Researcher: The target is the sporulation initiation factor Spo0A-like protein from Longibaculum muris.

Target sequence: MFNIRKQCVINSIKEIAKREGMTVAEVQEHFRGVIEEVRTSDDPEQQAMYCKLFGRKTPTPEEFIYVLSKQTGKVRF

Starting minibinder sequence: SFKEEILDFFDYLEKESSGDVAKFFSEFKRRIEQNDPEAYEDAKALFLVFKALLRRGAKLSFVLSFADVLIKIFNQ

Folding the sequences together gives this model.
Amino acid sequence: MFNIRKQCVINSIKEIAKREGMTVAEVQEHFRGVIEEVRTSDDPEQQAMYCKLFGRKTPTPEEFIYVLSKQTGKVRF
Amino acid sequence: SFKEEILDFFDYLEKESSGDVAKFFSEFKRRIEQNDPEAYEDAKALFLVFKALLRRGAKLSFVLSFADVLIKIFNQ
């Protein structure tokens, strides 16, 4: 695992919670909801994306954010 | 087309944001318009996740805060 970036992901959930006036648990539930929606989607684009990123696994909210952060890291300005 | 939907959505997010978040979406749009297939694949993933968040009732501010966090995680 990405030692420094894992800590950044943990801190990032807390930062979103702070900015949005939510608890950490509420932020995590938003991500769990999205994970379940895309995991069980019958939309071919959502299924293709999920399989590419996670295979048959169900990530935690933290793992989900980490994997997506790698996608954003490919675009620099 | 799906590509045009992504570009329109990223344009919307860019206009609703500022600073590094706006630049991030602007750069994605530019690379997609220049037929960068890696940028397009990454944009599809972000598009689907952000749209799912909004569809599930997340506020736009949540989506923009999430985008900002994604940018910051990589830059750490």

Modeller: Every structure and binding effect discussed here is computed, not measured.

Researcher: The first mutant is F2K+D20L. In the binder, F2 on helix 1 touches target E45, and D20 on helix 2 touches target F77. What happens?

Modeller: Predicted binding is about the same, so the starting design remains our template. K2 forms a salt bridge with target E45, and L20 still meets target F77. Binder L48 trades target E45 and M49 for V38, so gains and losses may cancel.

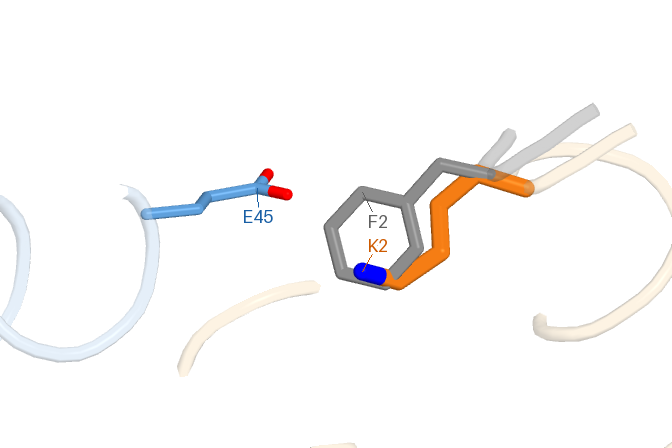
F2K beside target E45, with the old side chain gray, the new one orange and target residues blue. In every panel, a dashed line is a polar contact in that particular model; the text goes by what most predictions agree on, which may be fewer bonds.

Researcher: What about F62L? On helix 4, binder F62 rests against target I16, E20, M22, V27, H30 and F31.

Modeller: It is computed to be neutral, and the template stays. Leucine reaches only target E20, M22 and H30; the contacts don't explain why that costs so little.

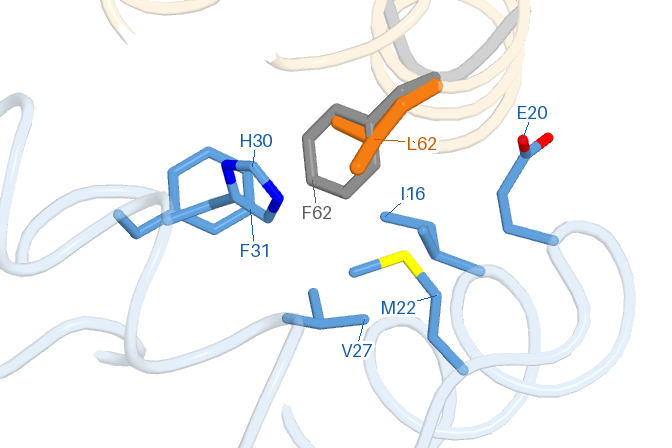
F62L among target I16, E20, M22, V27, H30 and F31.

Researcher: And I6L, at a helix 1 position with no lasting target contact?

Modeller: Predicted binding hardly moves, so we keep I6. Leucine doesn't engage the target either, which probably explains it.

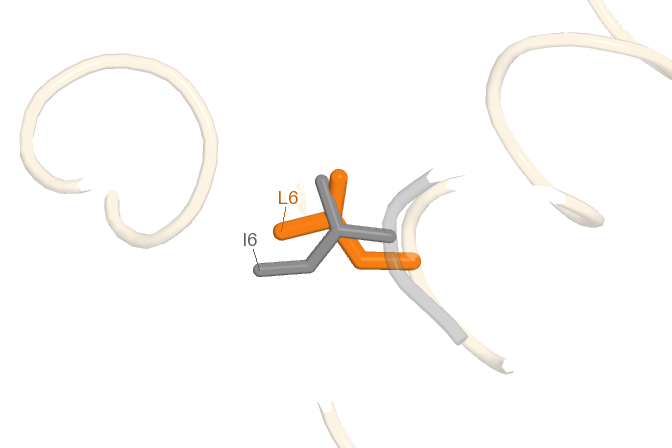
I6L, with no target residue near enough to draw.

Researcher: E38Q+E41L changes helix 3, where binder E38 forms a salt bridge with target K74 and binder E41 grazes target K52.

Modeller: The modelled interface is about as good as before, and neither replacement is kept. Q38 touches target K74 without the charge pairing, and L41 stays marginal. That salt bridge seems dispensable.

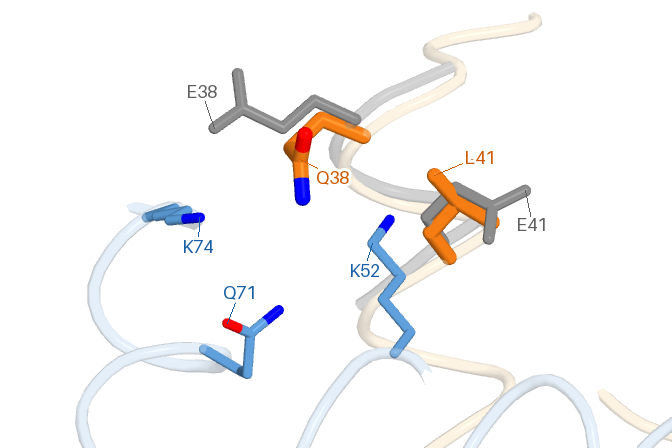
E38Q+E41L near target K52, Q71 and K74.

Researcher: How does L48F fare? Binder L48, on helix 3, lies against target E45, Q46 and M49.

Modeller: This mutant is predicted to bind better and becomes the template. F48 has the same partners, though binder F2 loses target E45. The broader ring probably covers the methionine and the neighbouring side-chain carbons more fully.

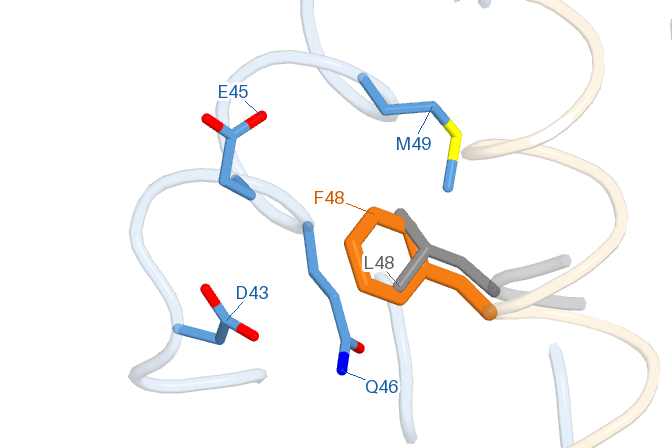
L48F with target D43, E45, Q46 and M49.

Researcher: Next is A39G+R56E, both on helix 3. Binder A39 skims target V75, while binder R56 leans on target G33 and V34.

Modeller: There is no clear change in predicted binding, so the template stands. G39 has no stable target contact, and E56 retains only target G33. Binder F74 picks up target R5, Y66 and S69, perhaps compensating.

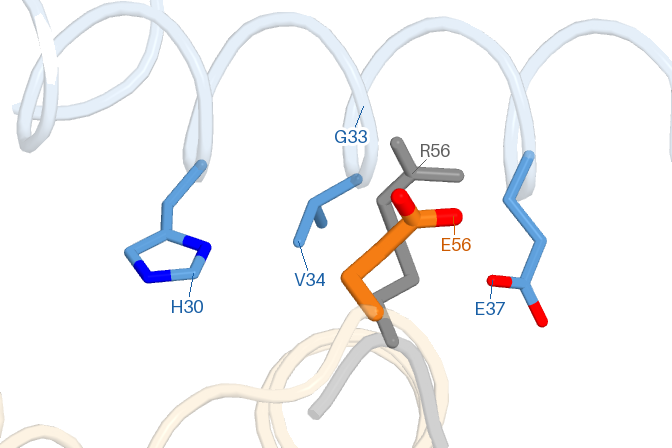
R56E near target H30, G33, V34 and E37.

Researcher: R56N+S61R replaces that arginine along with binder S61, which hydrogen-bonds from helix 4 to target E20. What follows?

Modeller: The modelled interface deteriorates, and both replacements are dropped. N56 touches target G33 and hydrogen-bonds to target E37. R61 forms a salt bridge with target E20 and bonds to target R19's backbone, but binder F62's backbone loses its hydrogen bond to that glutamate. A small serine may allow a closer fit, though neither replacement is isolated.

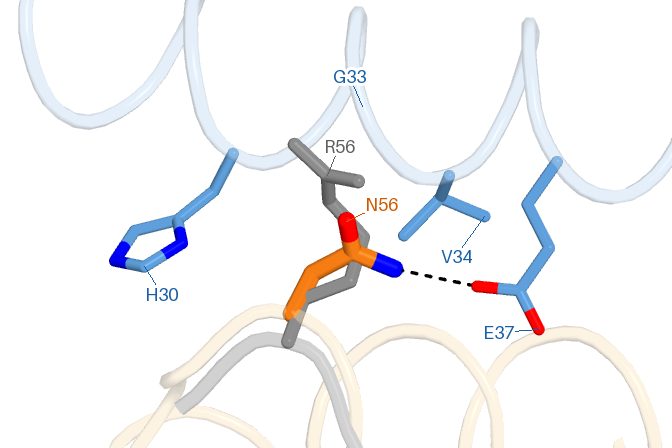
R56N beside target H30, G33, V34 and E37.

Researcher: What about E27F+F74D? Binder E27, on helix 2, contacts target V75 and F77; binder F74, on helix 4, contacts target G73.

Modeller: The pair is computed to be roughly neutral and isn't adopted. F27 meets target R76 and F77, while D74 hydrogen-bonds to target G73's backbone. This region near the target's end may accept varied chemistry.

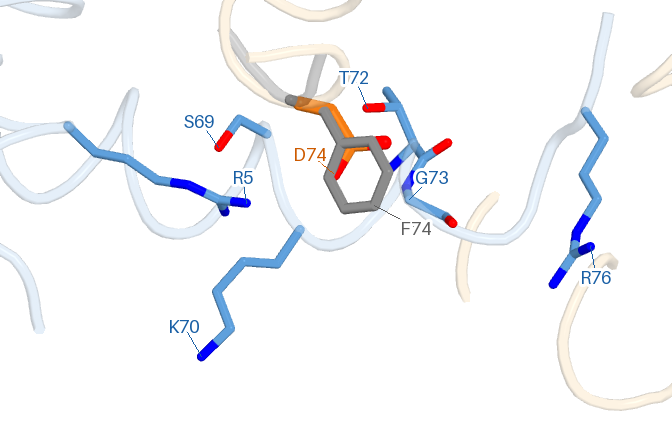
F74D with target R5, S69, K70, T72, G73 and R76.

Researcher: And K23R+R56F? Binder K23, on helix 2, only brushes target F77, and binder R56 sits against target G33 and V34.

Modeller: Together they are predicted to weaken binding, so the template is unchanged. R23 settles against target F77, and F56 against target H30 and G33. Position 56 loses target V34, but that was tolerated with glutamate, so the contacts give no clear cause.

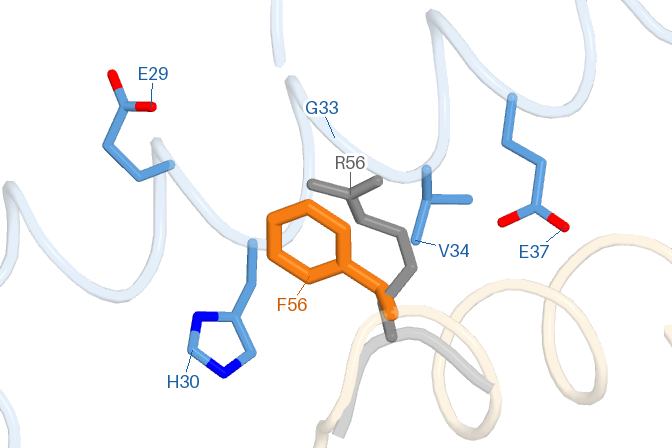
R56F near target E29, H30, G33, V34 and E37.

Researcher: Now L46F+S65R. On helix 3, binder L46 touches target T72; on helix 4, binder S65 hydrogen-bonds to target E20.

Modeller: The modelled interface improves, and both replacements join the template. F46 spans target Q71 and T72. R65 forms a salt bridge with target E15 and lies along target I16 and R19, despite the latter's like charge. Both larger side chains plausibly cover more surface, but their contributions can't be separated.

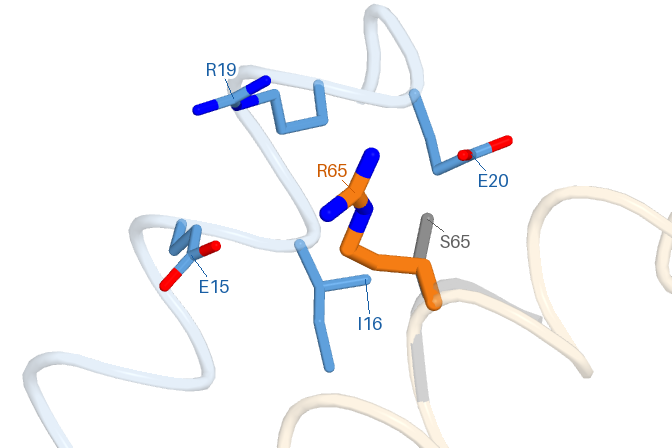
S65R with target E15, I16, R19 and E20.

Researcher: What does D42T+R56E do? Binder D42, on helix 3, has a salt bridge with target K74, and binder R56 still meets target G33 and V34.

Modeller: Predicted binding stays level, and neither is carried forward. T42 touches target Q71 instead. E56 keeps both contacts but sits near the like-charged target E37. Again, a particular charge pairing with target K74 looks optional.

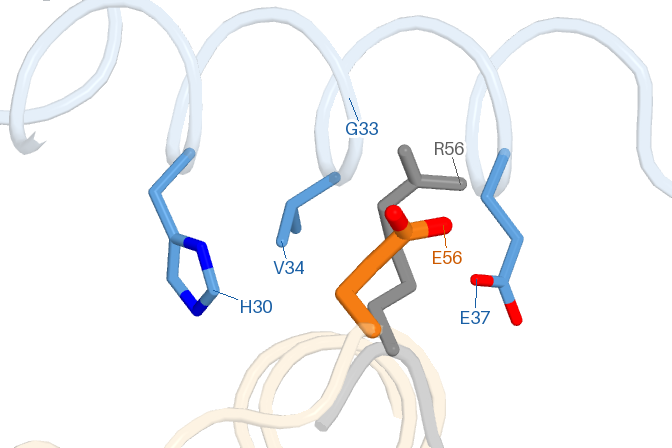
R56E alongside target H30, G33, V34 and E37.

Researcher: Consider Y40L+A58L. Binder Y40, on helix 3, has no persistent target contact, and binder A58, in the following loop, just reaches target H30.

Modeller: The pair is predicted to strengthen binding and enters the template. L40 stays out of the interface, while L58 nestles against target M22 and H30. Binder R56 leaves target V34 and hydrogen-bonds to target H30. Added hydrophobic contact from the loop is a plausible reason, although L40 could contribute through the fold.

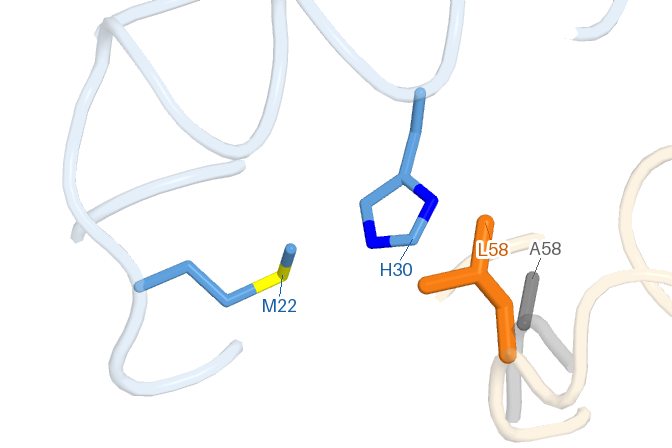
A58L beside target M22 and H30.

Researcher: L53Y+L58T replaces that loop leucine along with binder L53, which contacts target F31 and V34 from helix 3. The result?

Modeller: It is computed to be unfavorable, so both leucines stay. Y53 touches target H30 and V34 but not F31. T58 hydrogen-bonds to target H30 and loses target M22. More polar side chains probably suit this hydrophobic patch poorly, though either replacement could be responsible.

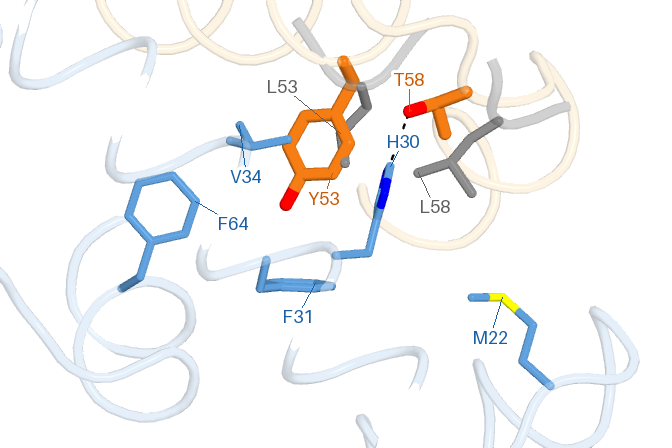
L53Y+L58T among target M22, H30, F31, V34 and F64.

Researcher: How about K23R+K59A? Binder K23 now rests on target F77, and binder K59, in the loop, has only glancing contact with target E20.

Modeller: The modelled interface neither improves nor deteriorates, and the template holds. R23 and A59 make much the same contacts, suggesting that neither lysine is specifically needed.

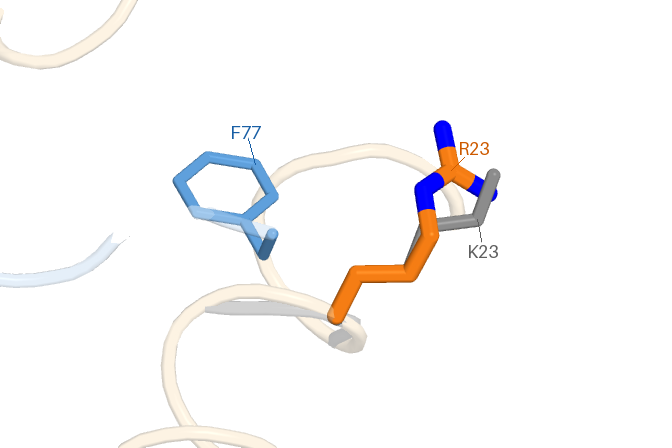
K23R next to target F77.

Researcher: And F74H? In this template, binder F74 lies across target S69, K70 and G73.

Modeller: The mutant is predicted to bind about equally well, so F74 remains. Histidine keeps only target G73, and binder L53 loses target F31. As with aspartate earlier, position 74 appears tolerant.

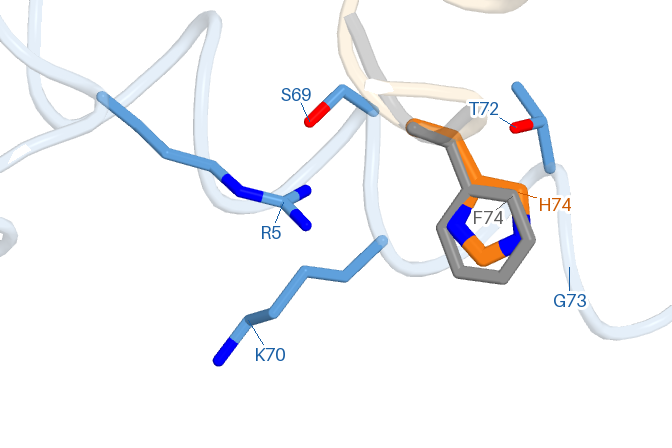
F74H with target R5, S69, K70, T72 and G73.

Researcher: What of D20E+F66H? Binder D20 touches target F77, and binder F66, on helix 4, touches target F31, I65 and L68.

Modeller: This mutant is predicted to bind worse and is set aside. Binder E20 keeps target F77, but H66 retains only target F31. Binder L53, R56 and L58 also lose contacts. A polar ring in a hydrophobic site is the likelier cause, though it isn't tested alone.

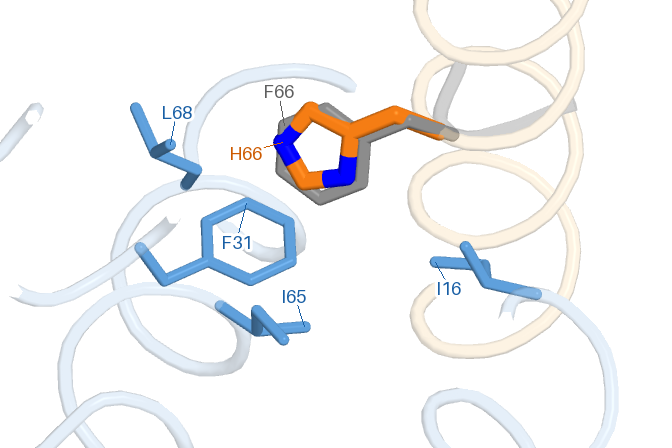
F66H among target I16, F31, I65 and L68.

Researcher: What happens with R65N? Binder R65 pairs with target E15 and runs along target I16 and R19.

Modeller: It makes little difference to predicted binding, and R65 stays. N65 hydrogen-bonds to target R19 and E20, while binder R56 gains a salt bridge with target E37. Other polar contacts can apparently stand in for the pairing with target E15.

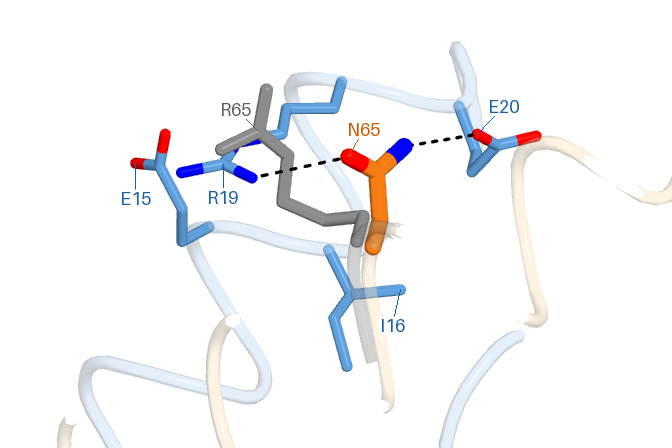
R65N near target E15, I16, R19 and E20.

Researcher: Which design comes out best overall?

Modeller: The template carrying Y40L+L46F+L48F+A58L+S65R. It is predicted to bind far better than the starting design, and its interface is modelled with confidence.

Final sequence: SFKEEILDFFDYLEKESSGDVAKFFSEFKRRIEQNDPEALEDAKAFFFVFKALLRRGLKLSFVLRFADVLIKIFNQ

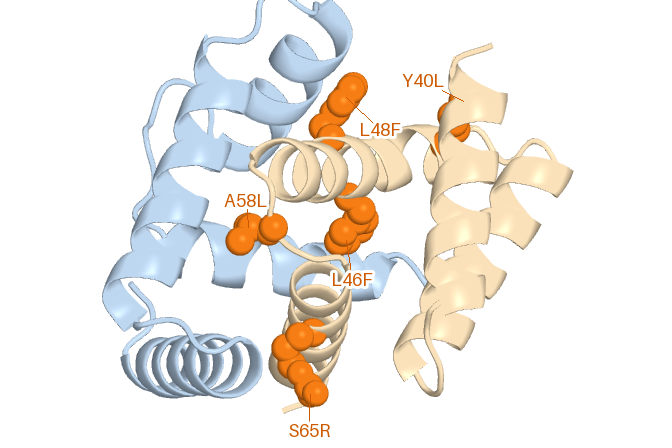
The final complex, with the target pale blue, the binder pale orange and side chains that differ from the start as orange spheres.

Researcher: So what does this target want from a binder?

Modeller: The predictions favor a broad hydrophobic face on helices 3 and 4. Binder V49, L53, F62, F66 and L70 cover a surface including target I16, F31, V34, F64, I65 and L68, while helix 2 holds target V75 and F77. Around that core, phenylalanine at binder position 48 is the one gain shown in isolation. F46 against target Q71 and T72, and L58 against target M22 and H30, each belong to a favorable pair.

At the polar edge, the predictions favor keeping binder S61 bonded to target E20, and accept arginine or asparagine at binder position 65. Leucine is tolerated at binder position 62, and histidine at 74. They argue against more polar residues at binder positions 53, 58 and 66, arginine at 61, and asparagine or phenylalanine at 56, although each warning comes from a paired replacement. Extending hydrophobic coverage looks more promising than simply adding salt bridges.